Biochemist: A binder has to cover exposed hydrophobic side chains here while accommodating the charged and polar groups around them. The target is the UPF0250 protein SAMN02745752_02316 from Gammaproteobacteria, and the design is a 66-residue helical minibinder.

The target sequence: MQKPEANKQADQQNQSAATATSCAAENPPRIEFPCEYPIKVMGAAAPDFKACILDVLVQAETEYLHETVTVVDSKNGRFQSVRITIQAQSADHLSQLHEALRATGRVQMVL

The starting binder: MSKKIKKLKELFKKKKELIPDAFQKSFIDLLKEFREKAKTEEEEKKFEDDHSDLLDDAIETLEKLP

Predicted starting complex, target first:
């Protein structure tokens, strides 16, 4: 009984890594899941906007590449675009994430 | 009609199949908000000015799709 969960986690990690790497491409007309998918989340600028968006990703169980997170302020300062590459698991996953983002009331557009 | 809104509508119609279905809803909602809030030329200009950089970023993103 000393280490039964360690073997399961290692197997799960290997499977997730193997399946996540193959489908993030700009040219295909369709998205094949799972994949790394770049998103832009745009909404009214606020000091906590980036933190709000990242918290939604965590609550929606959406892994993302932390080094890809950038924030671009609009020229007039009214909007911010948070750019993030996420691990998209399915169309249902993206639908749930989109609904969670819009539910904050702070997201104007997700691309 | 607003020049940026017109361009965004055209790009969305062309490329909506390349966008996840879930994300298409935010485009539709933005265009609906424009129609509801921008009934006069002054309101259209204000809406476009207020959303100028958001519209530019959305247009640029859609133009980069194949």
């Amino acid at each position: 009984m000393q280490k039964p969960e360690a073997n399961k986690q290692a197997d799960q990690q290997n499977q997730s890594a193997a399946t996540a790497t193959s489908c993030a491409a700009e040219n295909p007309p369709r998205i094949e899941f799972p994949c790394e998918y770049p998103i832009k989340v745009m909404g009214a600028a606020a000091p906590d906007f980036k933190a709000c968006i990242l918290d939604v990703l965590v609550q929606a169980e959406t892994e993302y590449l932390h080094e890809t997170v950038t924030v671009v302020d609009s020229k007039n300062g009214r909007f911010q675009s948070v750019r993030i590459t996420i691990q998209a698991q399915s169309a249902d996953h993206l639908s749930q994430l989109h609904e969670a983002l819009r539910a904050t009331g702070r997201v104007q557009m997700v691309l | 009609m607003s020049k940026k809104i017109k361009k965004l509508k055209e790009l969305f119609k062309k490329k909506k199949e390349l966008i996840p279905d879930a994300f298409q809803k935010s485009f539709i909602d933005l265009l609906k908000e424009f129609r509801e809030k921008a009934k006069t030329e002054e309101e259209e200009k204000k809406f476009e000015d207020d959303h100028s950089d958001l519209l530019d970023d959305a247009i640029e993103t859609l133009e980069k799709l194949p």

What do the comparisons rest on?

Structural biologist: Structures and outcomes alike are computed rather than measured, with each effect inferred by comparing predicted interfaces.

Biochemist: What happens with F23->K and F27->K, both in the binder's second helix?

Structural biologist: The modelled interaction is about unchanged, so the starting design remains the current lead. F23 lies against target Y37, I39, H98, V110 and L111. Lysine keeps Y37 and L111 and hydrogen-bonds to the L111 backbone, perhaps offsetting the lost packing. Position 27 leaves L111 and only grazes M109.

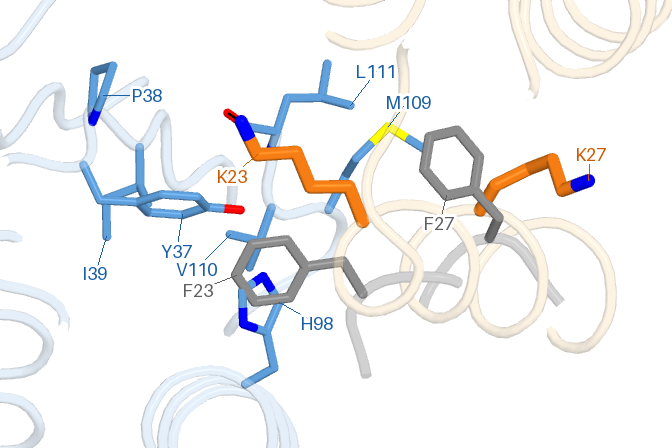
F23->K and F27->K near target Y37, I39, M109 and L111, with old side chains gray, new ones orange and target residues blue. Dashes in these pictures mark polar contacts in a single prediction; only those that persist from model to model count as bonds in the text.

Biochemist: And S26->R in helix 2, with D53->M in helix 3?

Structural biologist: A predicted loss, and the pair is dropped. In the current lead, S26 hydrogen-bonds to the backbone of target V110, and D53 to the backbone at K75 and N76. Larger replacements could disrupt either arrangement, but the mutant's placement is too uncertain to say which.

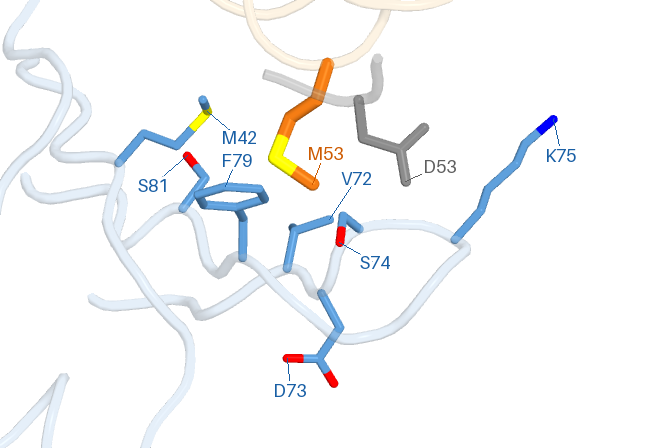
D53->M beside target S74, K75 and F79.

Biochemist: What about D50->E in helix 3?

Structural biologist: It makes little predicted difference and is not kept. Aspartate forms a salt bridge with target R78, whereas the longer glutamate merely brushes R78 and F79. That bridge seems to contribute little.

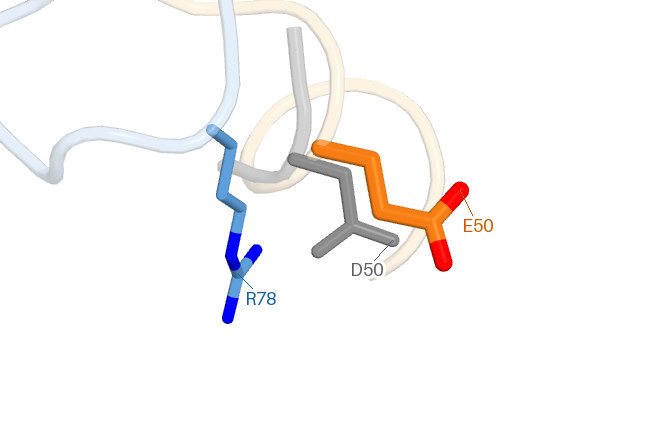
D50->E beside target R78.

Biochemist: How does L30->F fare, in helix 2?

Structural biologist: The modelled interaction gets stronger, and this becomes the current lead. Both side chains rest on target M109, but an aromatic face may cover its flexible, sulfur-containing side chain better. Nearby, binder K25 and S26 settle against target H98, and S26 trades packing on M109 for V110.

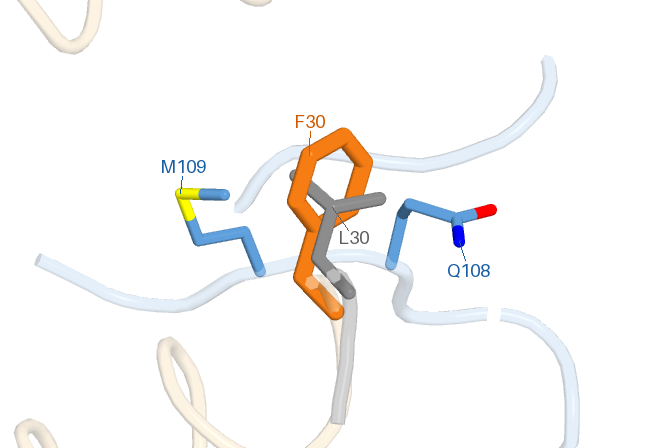
L30->F with target Q108 and M109.

Biochemist: What comes of D49->I with D57->V, in helix 3?

Structural biologist: Neither a predicted gain nor a loss, so both are left behind. D49 has no stable partner, and isoleucine scarcely reaches target R78. Valine at 57 gives up salt bridges to target K40 and R83 but stays against M42. Burying charges has a cost, which may explain why those bridges seem dispensable here.

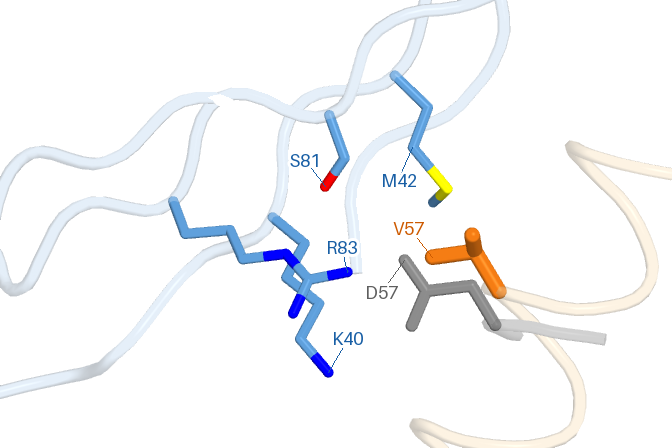
D57->V among target K40, M42, S81 and R83.

Biochemist: And A58->T in helix 3, with P66->Q at the binder's C-terminus?

Structural biologist: This round brings a predicted gain, and both mutations join the current lead. Alanine only skims target M42, M109 and L111, while the larger threonine sits against L111. Position 66 has no lasting target contact either way. Filling space at 58 is the plausible explanation, though neither mutation is tested alone.

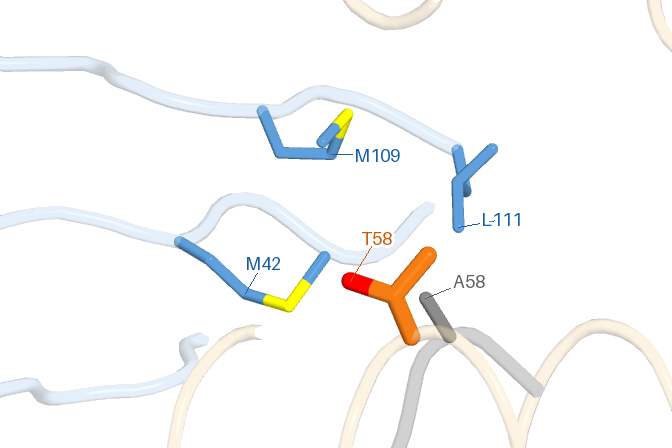
A58->T near target M42, M109 and L111.

Biochemist: What does E17->K do, in helix 1?

Structural biologist: The modelled interaction holds level, and glutamate stays. It leans on target P28, while lysine just grazes P29 and binder L18 picks up contact with that proline. With no salt bridge involved, the sign of the charge apparently matters little.

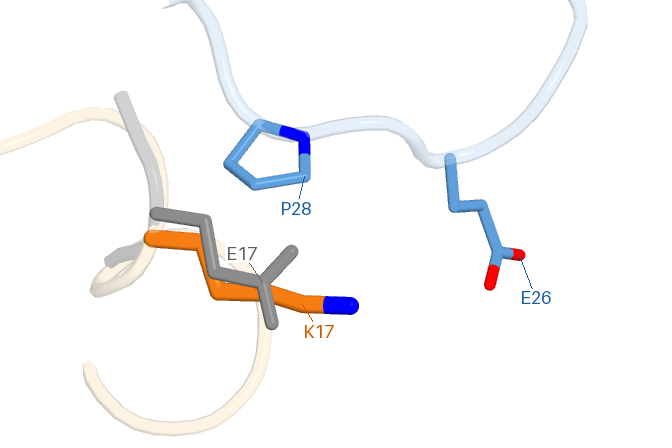
E17->K near target E26 and P28.

Biochemist: How about H51->Y, in helix 3?

Structural biologist: The modelled interaction gets weaker, so histidine is retained. Tyrosine lies against target F79, which histidine hardly reaches, but binder D57 loses contact with target M42. The bigger ring may nudge the helix out of position, costing more than it adds.

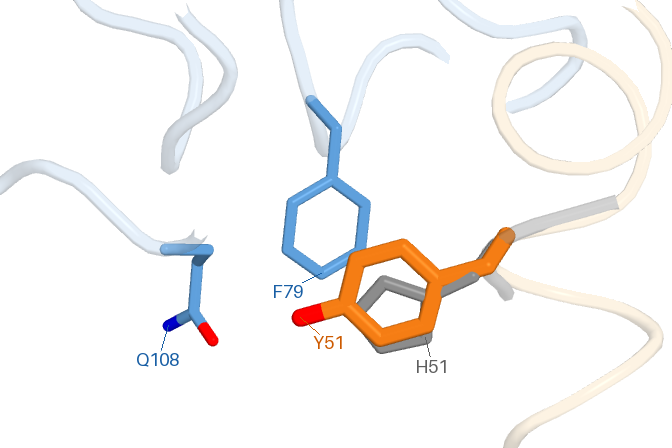
H51->Y near target F79 and Q108, with the old binder laid onto the new pose.

Biochemist: And E33->K, in helix 2?

Structural biologist: That gives a predicted loss and is discarded. Glutamate accepts a hydrogen bond from target Q108, whereas lysine finds no steady partner, and binder F30 also loses touch with Q108. The acid may help seat this end of the helix.

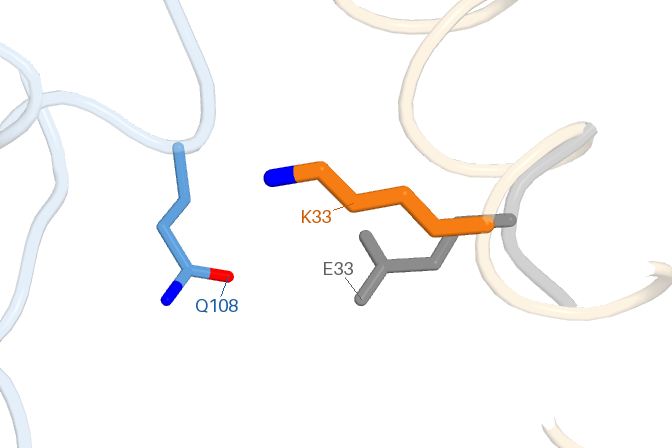
E33->K beside target Q108.

Biochemist: What is the effect of D49->W?

Structural biologist: A weaker modelled interaction, leaving the current lead as it is. Aspartate is only in glancing contact with target R78, and the mutant makes a backbone hydrogen bond to it. The contacts don't explain the loss. Since isoleucine is tolerated in the earlier pair, tryptophan's bulk is a likelier cause than the missing charge.

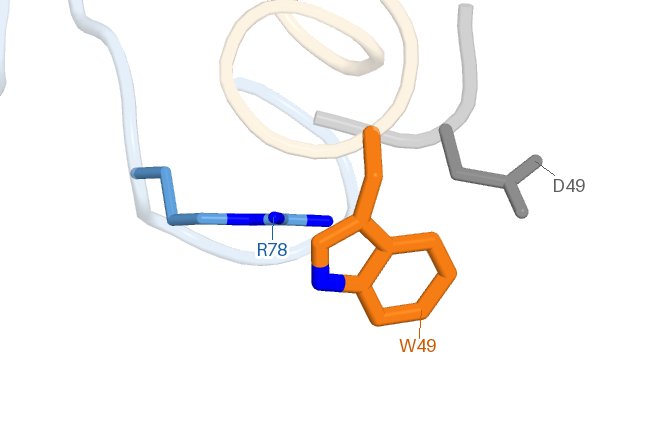
D49->W beside target R78.

Biochemist: What about F27->V in helix 2, L62->I in helix 3 and L65->M in the tail?

Structural biologist: The predicted gain is large, and all three enter the current lead. F27 by now only brushes target M109, while valine lightly touches both M109 and L111. Isoleucine at 62 keeps leucine's contact with L111, and M65 just reaches it, unlike L65. Binder I19 also closes onto L111, and S26 onto V110. The binder seems to fit more snugly around the target's C-terminus, though this round cannot divide the credit.

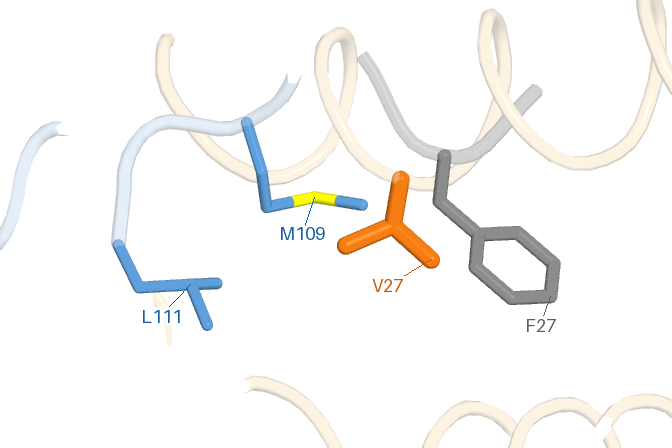
F27->V near target M109 and L111.

Biochemist: And E17->K again, now with T58->I?

Structural biologist: No real change is predicted, and neither is adopted. Lysine again leaves target P28 and skims P29. Isoleucine at 58 keeps M109 and exchanges L111 for M42, while binder A22 loses its backbone hydrogen bond to target H98. Either branched side chain appears able to fill this space.

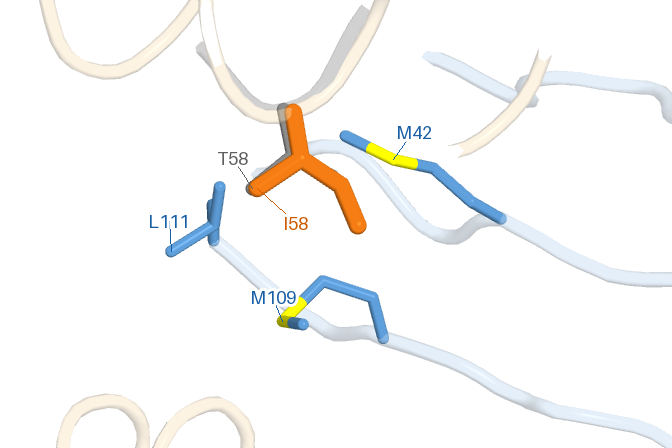
T58->I among target M42, M109 and L111.

Biochemist: What happens with P20->T, in the loop before helix 2?

Structural biologist: The modelled interaction gets much weaker, so proline stays. Its ring nestles against target I31, Y37 and L94, whereas threonine only grazes I31 and Y37. The binder shifts, pulling I19 off target L111 and F23 off Y37, and bringing binder K46 near the like-charged target R78. Proline probably supplies both a nonpolar surface and a rigid loop that positions its neighbours.

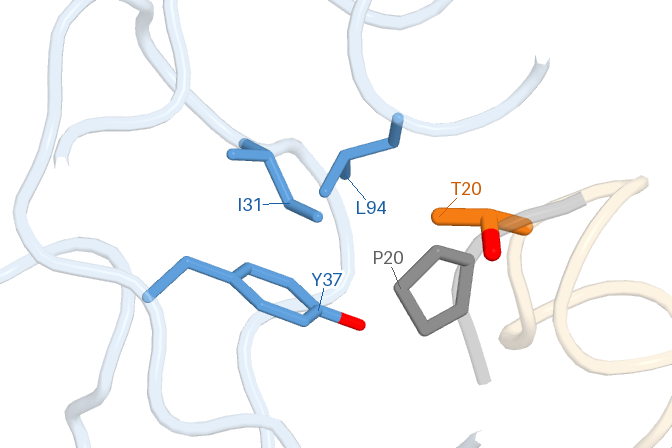
P20->T near target I31, Y37 and L94.

Biochemist: How do F23->Y and I62->F fare together?

Structural biologist: They produce a large predicted loss and are set aside. Tyrosine keeps phenylalanine's partners and F62 still meets target L111, but binder I19 loses L111. The added hydroxyl may be poorly accommodated, or the ring at 62 may crowd the fit. Lysine's earlier tolerance at 23 cautions against blaming polarity alone, and the two effects cannot be separated.

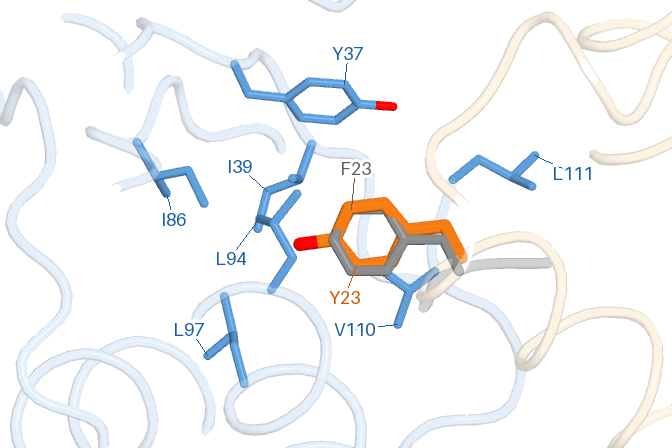
F23->Y among target Y37, I39, L94, V110 and L111.

Biochemist: What about K25->N, in helix 2?

Structural biologist: The modelled interaction stays much the same, and lysine is kept. Its long chain lies along target H98, which the shorter asparagine hardly touches, so that contact seems to be a minor one.

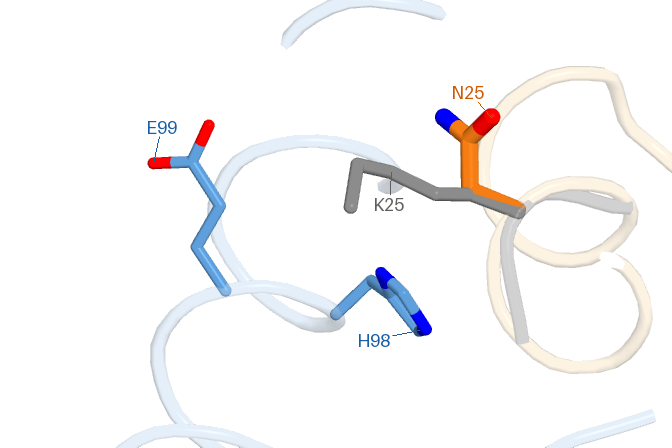
K25->N near target H98 and E99.

Biochemist: And V27->F?

Structural biologist: Here the modelled interaction weakens sharply, and valine remains. Phenylalanine brushes target M109 but loses valine's light touch on L111. Binder S26 no longer packs against V110, although F23 regains L94. This reversal isolates position 27 and supports valine's part in the earlier gain. Neither residue makes much direct contact, so the smaller one probably lets the helix sit better.

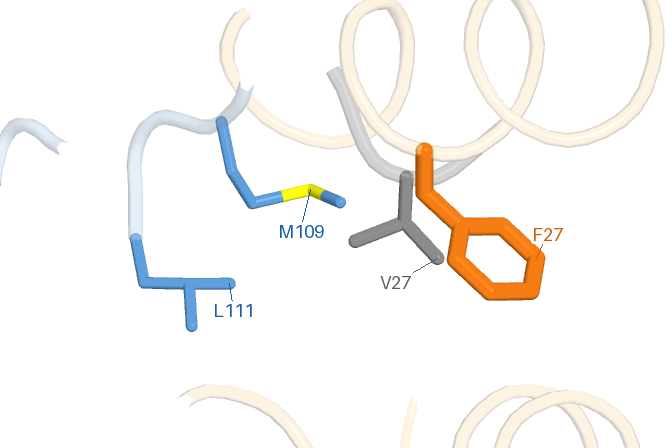
V27->F near target M109 and L111.

Biochemist: Which design comes out best overall?

Structural biologist: The one carrying F27->V, L30->F, A58->T, L62->I, L65->M and P66->Q. Its modelled interaction is much stronger than the starting design's, and its interface is predicted with confidence.

Its sequence: MSKKIKKLKELFKKKKELIPDAFQKSVIDFLKEFREKAKTEEEEKKFEDDHSDLLDDTIETIEKMQ

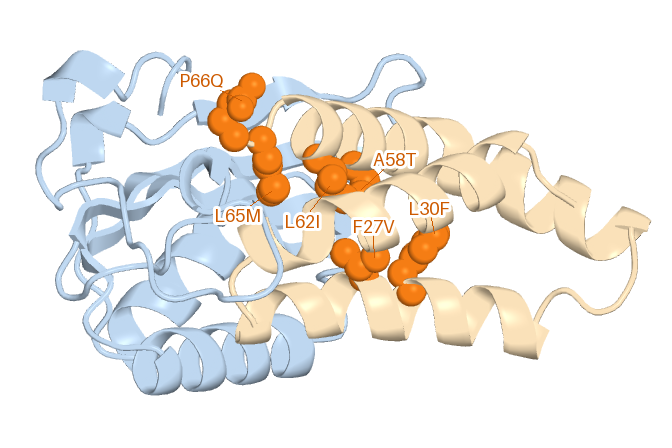
The final complex, with the target pale blue, the binder pale orange and side chains that differ from the start as orange spheres.

Biochemist: So what does this target want from a binder?

Structural biologist: The predictions favor a close nonpolar fit around the target's C-terminal strand, M109 to L111, and the neighbouring patch of I31, Y37, I39 and L94. On the binder, that means proline at 20, a compact valine at 27 and phenylalanine at 30. F23 spans both surfaces, though lysine is tolerated there in one pairing. Threonine or isoleucine suits 58, I19 and I62 enclose target L111, and L54 covers target M42 and F79.

Among polar positions, they favor keeping S26 and D53, which hydrogen-bond to the target backbone, and glutamate over lysine at 33. The salt bridges from binder 50 and 57 and the side chains at 17 and 25 look more negotiable. They disfavor threonine at 20, large aromatics at 27, 49 and 51, and the pairs S26->R with D53->M and F23->Y with I62->F. In these models, extra bulk helps only where there seems to be room for it.